# An antibody Fv against a DUF6129 domain protein

The Fv covered a surface made of the target's strands, adjoining loops and a few charged helical residues. The target was a DUF6129 domain-containing protein from Gammaproteobacteria, possibly just one domain of it. Every structure and binding outcome here came from computation, not measurement.

Target sequence: MIAQEELEQVASHVTTHGLSEQVITELKSKFPGKHFTWCMEDDIHTGKPVYQAEAFSIYVVNSKEHCSVLTNDLDSASGYVLAETVVD

Starting Fv: VH: EVQLVESGPGLVQPSQSLSITCTVSGFPLAGYHVHWVRQSPGKGLEWLGVIDDDGDTDYNAAFISRLSITKDNSKSQVFFKMNSLQPNDTAVYYCDRSLVVNNALAYWGQGTLVTVSA VL: DVLMTQSPLSLPVSLGDQASISCRSSQTVPFSPDIYFLEWYLQKPGQSPKLLIYKASTRFYGVPDRFSGSGSGTDFTLKISRVEAEDLGVYYCFQSYHLPLTFGGGTKLEIK

The two are predicted to dock like this:
Amino acid sequence: MIAQEELEQVASHVTTHGLSEQVITELKSKFPGKHFTWCMEDDIHTGKPVYQAEAFSIYVVNSKEHCSVLTNDLDSASGYVLAETVVD
Amino acid sequence: EVQLVESGPGLVQPSQSLSITCTVSGFPLAGYHVHWVRQSPGKGLEWLGVIDDDGDTDYNAAFISRLSITKDNSKSQVFFKMNSLQPNDTAVYYCDRSLVVNNALAYWGQGTLVTVSA
Amino acid sequence: DVLMTQSPLSLPVSLGDQASISCRSSQTVPFSPDIYFLEWYLQKPGQSPKLLIYKASTRFYGVPDRFSGSGSGTDFTLKISRVEAEDLGVYYCFQSYHLPLTFGGGTKLEIK
């Protein structure tokens, strides 16, 4: 389950600090029990973001065992995909 | 452009160790999972294991006693090591990047042939 | 381990034919409703496999719409509506849910 407030905190943290390996580590520490994936946005072939900014988008996933599926339902979501926007 | 390139020894003596380096480009290695697969005439395509974005690994149980996968995100390299090779380990070895949210192997290296001499 | 059984092993066709390749898994490849973690790959001679279909029926980027996947439970099918010369090669199914991940034995699509 992802609360709307949690999503906003994640979005704010990435807005402030950017995306990097260190930022992913920080987010995992702040929100234990959620997983975080960092990718390039053009690797998202299907699905719609739940949050969109100029430099990044946020997608959410429902995870079972070894697999995840993109979802737009925060109540069923268990993790985040933080996608860097391709600039230019 | 996503690319994966395997670099391996070509020829290995029996009972020696195999080391292959997968060099990746076009994506930040720290955010993605990289799998290893081999292809041989006798066994076809075999999934060997994965290293995830956090550096955690899962191995095929048939290989777990002799297989190690590690990585260096700053060099964009994944390292495959397999001990105690025998002639039936002769195969083309691939590194693969899965899709972001599942294990579908979307991007494959060209593969490197490893021959274990008799 | 999940055994993936493909049929036929060899499928001779003429260009323009419809082709159908079957894959059966020894266990359900699991899901939430409507999602099966089953993939199809094409390997042309001298090349690495290329992803065609994932989640049983979703075409990967750049894959022509003459390729379609279907199936559920343990029975899955890849169809090619009109075979072109560039479609020749060996097709593999792959289950991407149960560890270890496992491939089918392959189906060779070749000209009669």

Numbering runs sequentially along each chain. Binder residues are marked VH or VL, and all others belong to the target. Each variant was made from and compared with the baseline, the best design up to that point.

## CDR-H1 and its neighbors

VH p.Tyr32Trp / VL p.Phe37Lys / VL p.Tyr61Ser was predicted to bind far more weakly, with no reliable placement on the target. VH Tyr32 had packed against Cys39 and Asp43 and hydrogen-bonded to Asp43 and the Met40 backbone, an arrangement tryptophan might not reproduce. VL Phe37 had rested on Cys67, and VL Tyr61 had grazed His45. No single change could be blamed.

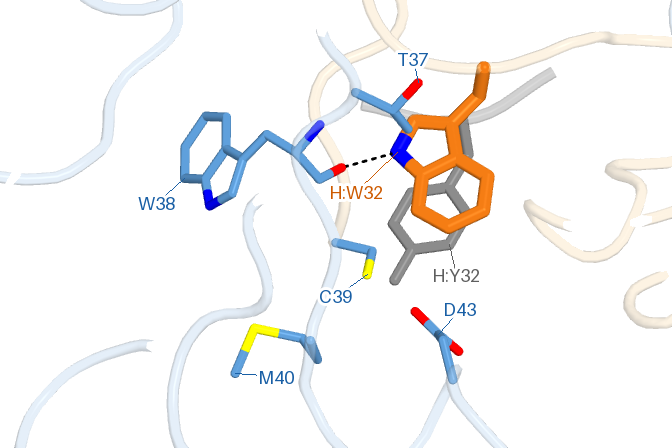
VH p.Tyr32Trp near Trp38, Met40 and Asp43, with the old side chain gray, the new one orange and target residues blue. Only one of the repeated predictions is pictured each time, with dashes for its possible hydrogen bonds; the text counts only contacts that most of the models share.

VH p.Gly31Ser / VH p.Asp54Gly was computed to be strongly unfavorable, and the binding mode became uncertain. Glycine could not keep the salt bridge from VH Asp54 to Lys28. Serine may also have crowded Thr37 and Trp38, which VH Gly31 had lightly touched.

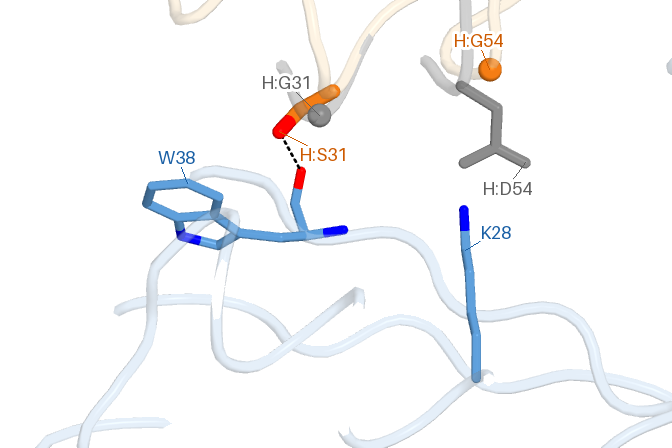
VH p.Gly31Ser / VH p.Asp54Gly with Lys28 and Trp38.

With VH p.Pro28Phe / VH p.Gly31Phe / VL p.Phe60Gln, the Fv was predicted to bind much more weakly and lacked a dependable orientation. VH Pro28 had lain against Trp38 and Met40, and VL Phe60 against His45. Replacing proline and glycine with large rings plausibly distorted CDR-H1.

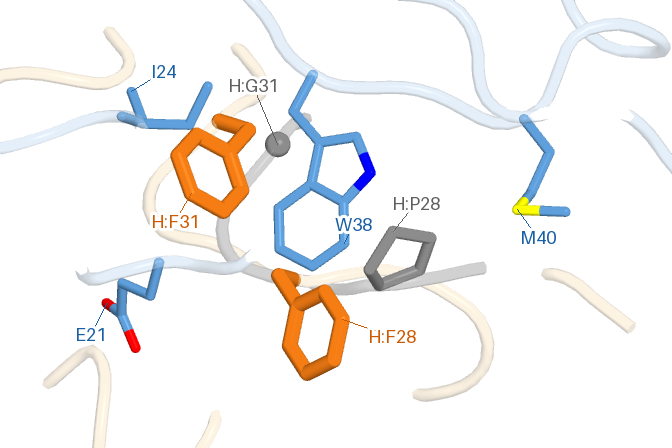
VH p.Pro28Phe / VH p.Gly31Phe near Ile24, Trp38 and Met40.

## The VL loops and CDR-H3

VL p.Ser32Tyr / VL p.Tyr54Arg was computed to be highly unfavorable, yielding no trustworthy complex. VL Ser32 had made no lasting contact, and the framework residue VL Tyr54 had only brushed His45 and Thr46. Those contacts did not explain the result.

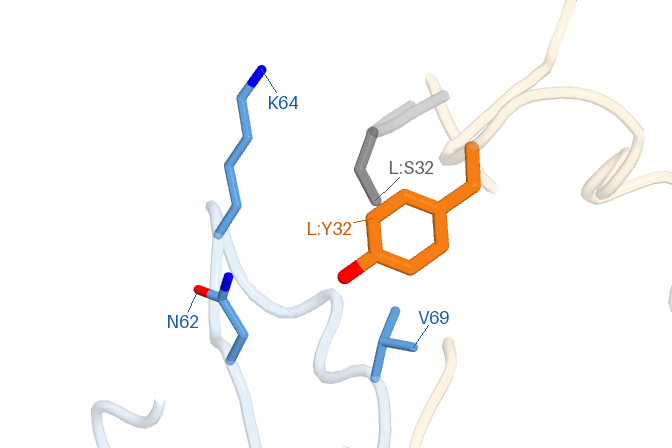
VL p.Ser32Tyr near Asn62, Lys64 and Val69.

VH p.Tyr32Trp / VH p.Asn103Gly / VL p.Ile35Met was predicted to bind far more weakly, and its position was unresolved. Besides removing the VH Tyr32 hydroxyl, it altered VH Asn103, which had hydrogen-bonded to the His66 backbone, and VL Ile35, which had packed on Val69. The recurring tryptophan was a suspect, but was not isolated.

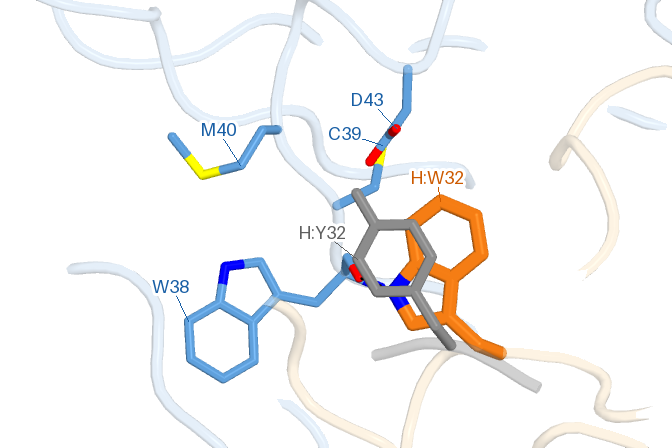
VH p.Tyr32Trp with Trp38, Cys39, Met40 and Asp43.

VL p.Tyr54Gly / VL p.Phe60Gln was computed to be roughly neutral, and the baseline stayed. Neither new residue held a contact, so the old rings beside His45 and Thr46 appeared dispensable. This also suggested that the CDR-H1 phenylalanines had caused the earlier setback involving VL Gln60.

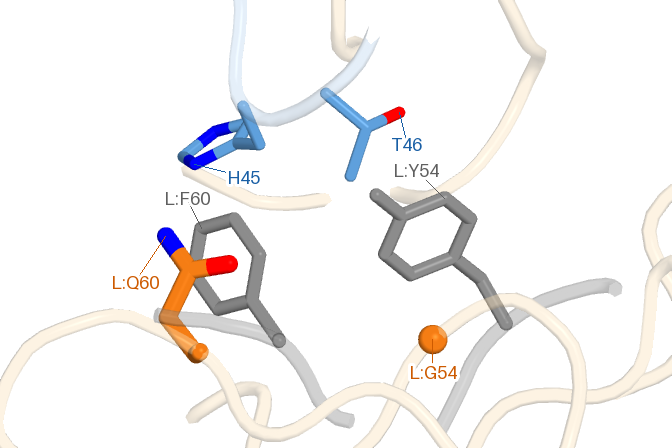
VL p.Tyr54Gly / VL p.Phe60Gln beside His45 and Thr46.

For VH p.Val100Ile / VL p.Ile35Pro, the computed effect was severely unfavorable, with no credible docking. VH Val100 had nestled among Cys39, Asp43, Ile44 and Val81, where extra bulk may not have fitted. Alternatively, proline may have bent CDR-L1 away from Val69.

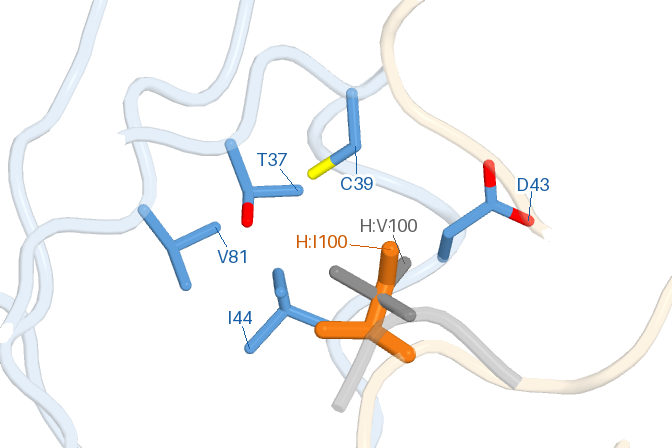
VH p.Val100Ile among Cys39, Asp43, Ile44 and Val81.

VH p.Asn103Pro / VH p.Ala104Gly / VL p.Tyr97Phe was predicted to bind more tightly and became the baseline. VH Pro103 gave up the hydrogen bond to the His66 backbone and, like VH Gly104, made no steady contact. VL Phe97 kept the packing on Cys67 and gained a backbone hydrogen bond to His66. VL Phe31 also settled on Ser68, and VL Tyr61 on His45. A reshaped CDR-H3 may have let VL sit closer, though the credit could not be divided.

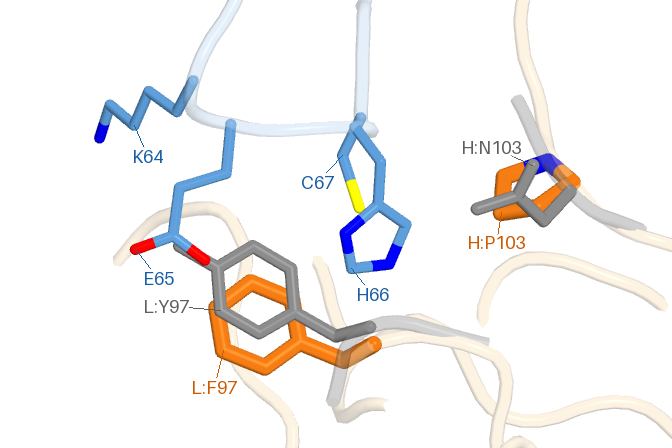
VH p.Asn103Pro / VL p.Tyr97Phe near His66 and Cys67.

## Around Trp38 and Met40

VH p.Tyr32Leu / VL p.Ser96His was computed to be unfavorable. Leucine, lacking a ring and hydroxyl, retained none of the packing or hydrogen bonds of VH Tyr32. VL His96 merely skimmed Cys67, whereas serine had skimmed His66 too. VH Phe27 picked up Cys39 and Met40, but VH Pro28 lost Met40, and VH Val100 traded Asp43 and Ile44 for Thr37. The tyrosine seemed to have anchored this region.

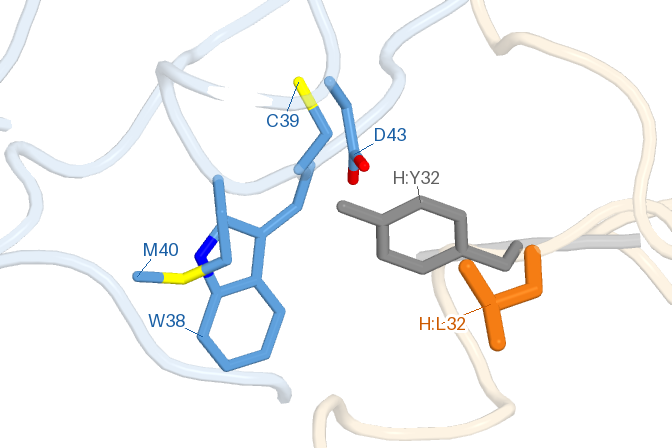
VH p.Tyr32Leu with Cys39, Met40 and Asp43.

The variant VH p.Gly31Leu / VL p.Phe60Thr was predicted to bind more weakly. VH Leu31 added packing on Ile24 and Trp38, and new hydrogen bonds formed elsewhere with His66 and Ser68, while VL Thr60 gave up only a faint touch on His45. However, VH Pro28 left Met40, and VH Tyr32 lost its Met40 hydrogen bond and its packing on Asp43. Leucine probably displaced its neighbors, costing more than it added.

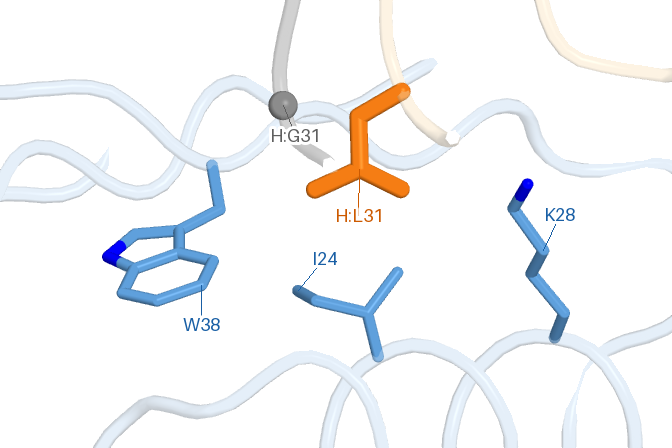
VH p.Gly31Leu near Ile24, Lys28 and Trp38.

## CDR-H3 and the flanking loops

VH p.Val101Ile / VH p.Leu105Phe was computed to be favorable and was adopted as the baseline. VH Ile101 kept Ser68 and Leu70 and exchanged Val61 for Ile44, suiting this largely hydrophobic patch. VH Leu99 gained Cys39, while VH Val100 moved from Cys39, Asp43 and Ile44 toward Thr37 and Ser68. VH Phe105, like the leucine before it, had no stable target contact, so any contribution was presumably indirect.

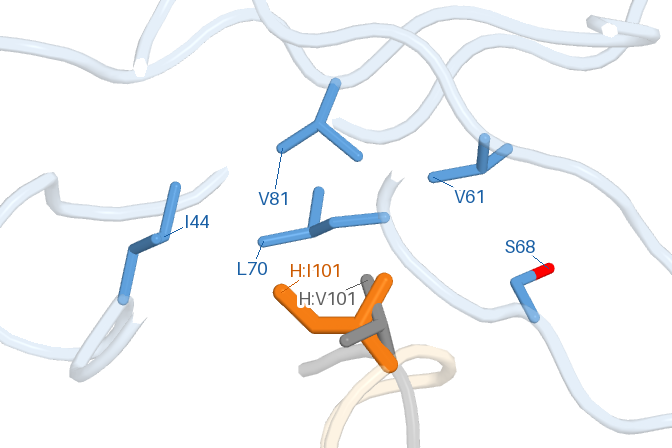
VH p.Val101Ile among Ile44, Val61, Ser68 and Leu70.

VH p.Ile101Asp / VL p.Phe37Tyr / VL p.Leu99Phe was predicted to bind much more weakly. VH Asp101 kept only Leu70, and burying a carboxylate among nonpolar groups was the likeliest penalty. Its neighbors shifted too, with VH Leu99 losing Cys39. VL Tyr37 stayed on Cys67 but swapped Val69 packing for a hydrogen bond to the Ser68 backbone, and VL Phe99 remained on His66.

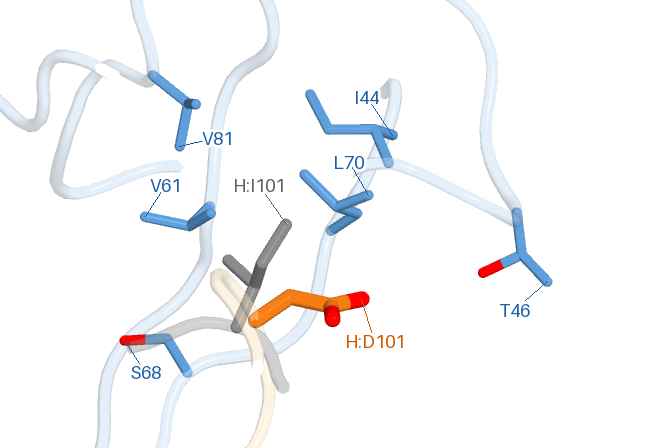
VH p.Ile101Asp near Ile44, Val61, Leu70 and Val81.

Computation found VH p.Pro28Asn / VL p.Ser96Ala strongly unfavorable. VH Asn28 retained Trp38 but lost Met40, whose nonpolar side chain probably suited proline better. VL Ser96, which in this baseline made a backbone hydrogen bond to His66, gave way to an alanine that only grazed His66 and Cys67. Either loss could have mattered.

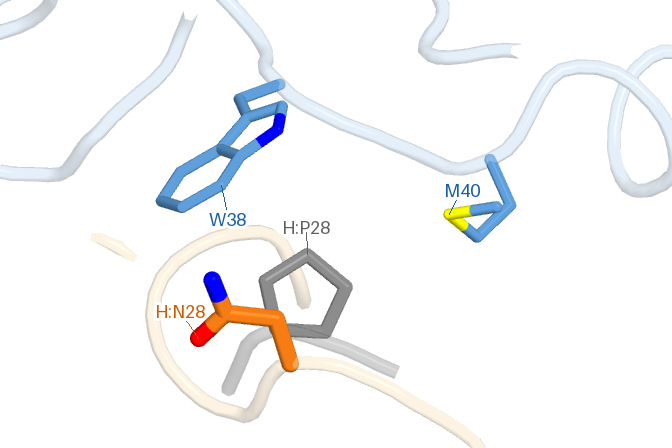
VH p.Pro28Asn beside Trp38 and Met40.

VH p.Leu99Thr / VH p.Ile101Val was predicted to bind more tightly and replaced the baseline. VH Thr99 lost the Cys39 contact, and the restored VH Val101 packed on Leu70 and Val81, leaving Ile44 and Ser68. VL Tyr61 regained His45, while VH Val100 left Ser68 and VH Asn102 lost a hydrogen bond to the Asp43 backbone. These contacts did not readily explain the gain. Since valine and isoleucine had each appeared at VH 101 in an improved variant, neither was clearly superior.

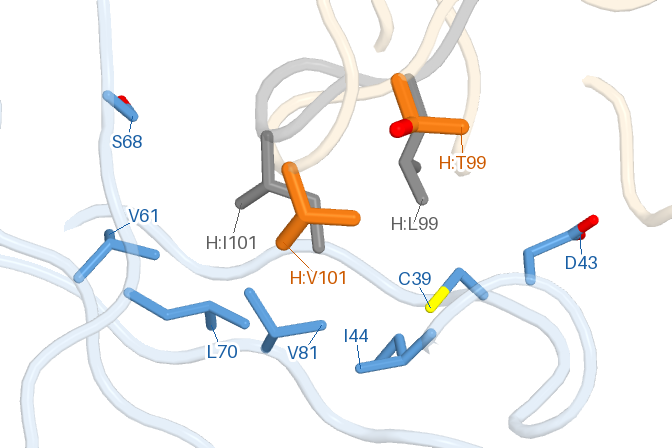
VH p.Leu99Thr / VH p.Ile101Val near Cys39, Ile44, Leu70 and Val81.

VH p.Ala30Met / VH p.Tyr32Arg was computed to be very unfavorable, leaving the Fv without a convincing placement. VH Ala30 had fitted against Glu21 and Trp38, where methionine may have been too long. Arginine might have paired with Asp43, but VH Arg97 already did so, and the tyrosine ring was gone.

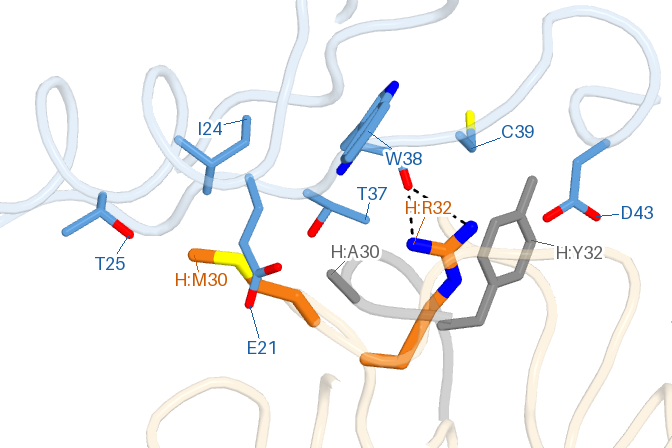
VH p.Ala30Met / VH p.Tyr32Arg near Glu21, Trp38 and Asp43.

## The complex as a whole

The best design carried VH p.Leu99Thr / VH p.Asn103Pro / VH p.Ala104Gly / VH p.Leu105Phe / VL p.Tyr97Phe. It was predicted to bind far more tightly than the starting Fv, with a confidently modelled interface.

Best design: VH: EVQLVESGPGLVQPSQSLSITCTVSGFPLAGYHVHWVRQSPGKGLEWLGVIDDDGDTDYNAAFISRLSITKDNSKSQVFFKMNSLQPNDTAVYYCDRSTVVNPGFAYWGQGTLVTVSA VL: DVLMTQSPLSLPVSLGDQASISCRSSQTVPFSPDIYFLEWYLQKPGQSPKLLIYKASTRFYGVPDRFSGSGSGTDFTLKISRVEAEDLGVYYCFQSFHLPLTFGGGTKLEIK

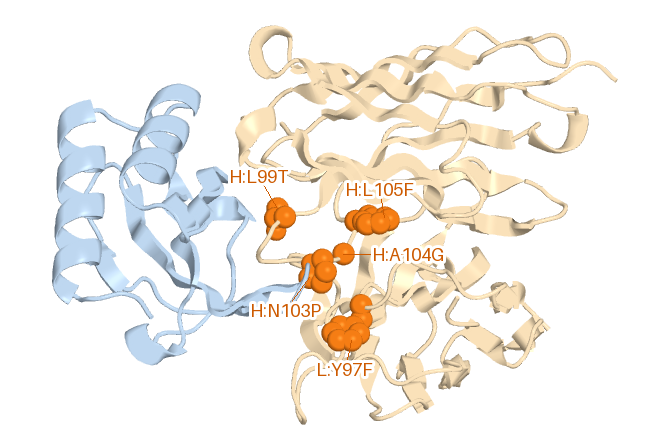
The final complex, with the target pale blue, the Fv pale orange and side chains differing from the start as orange spheres.

## What this surface wanted

The predictions favored a compact CDR-H1 against Trp38 and Met40: proline at VH 28, small residues at VH 30 and 31, and tyrosine at VH 32 to bond with Met40 and Asp43. The best model also kept salt bridges from VH Asp54 to Lys28 and VH Arg97 to Asp43, with hydrogen bonds from VH Asp53 to Thr37 and VH Asn73 to Glu21.

In CDR-H3, they favored branched hydrophobic residues, with VH Val100 on Thr37 and Val61 and valine or isoleucine at VH 101 on Leu70. The target stretch from Asn62 to Val69 was covered by nonpolar VL side chains: VL Phe31, Ile35, Phe37, Phe97 and Leu99. The rings at VL 54 and 60 appeared optional.

The predictions argued against enlarging CDR-H1 residues, replacing VH Pro28 or VH Tyr32, removing the partner of Lys28, or placing charge at VH 101. Each of these was tested only alongside other changes, so each remained an inference.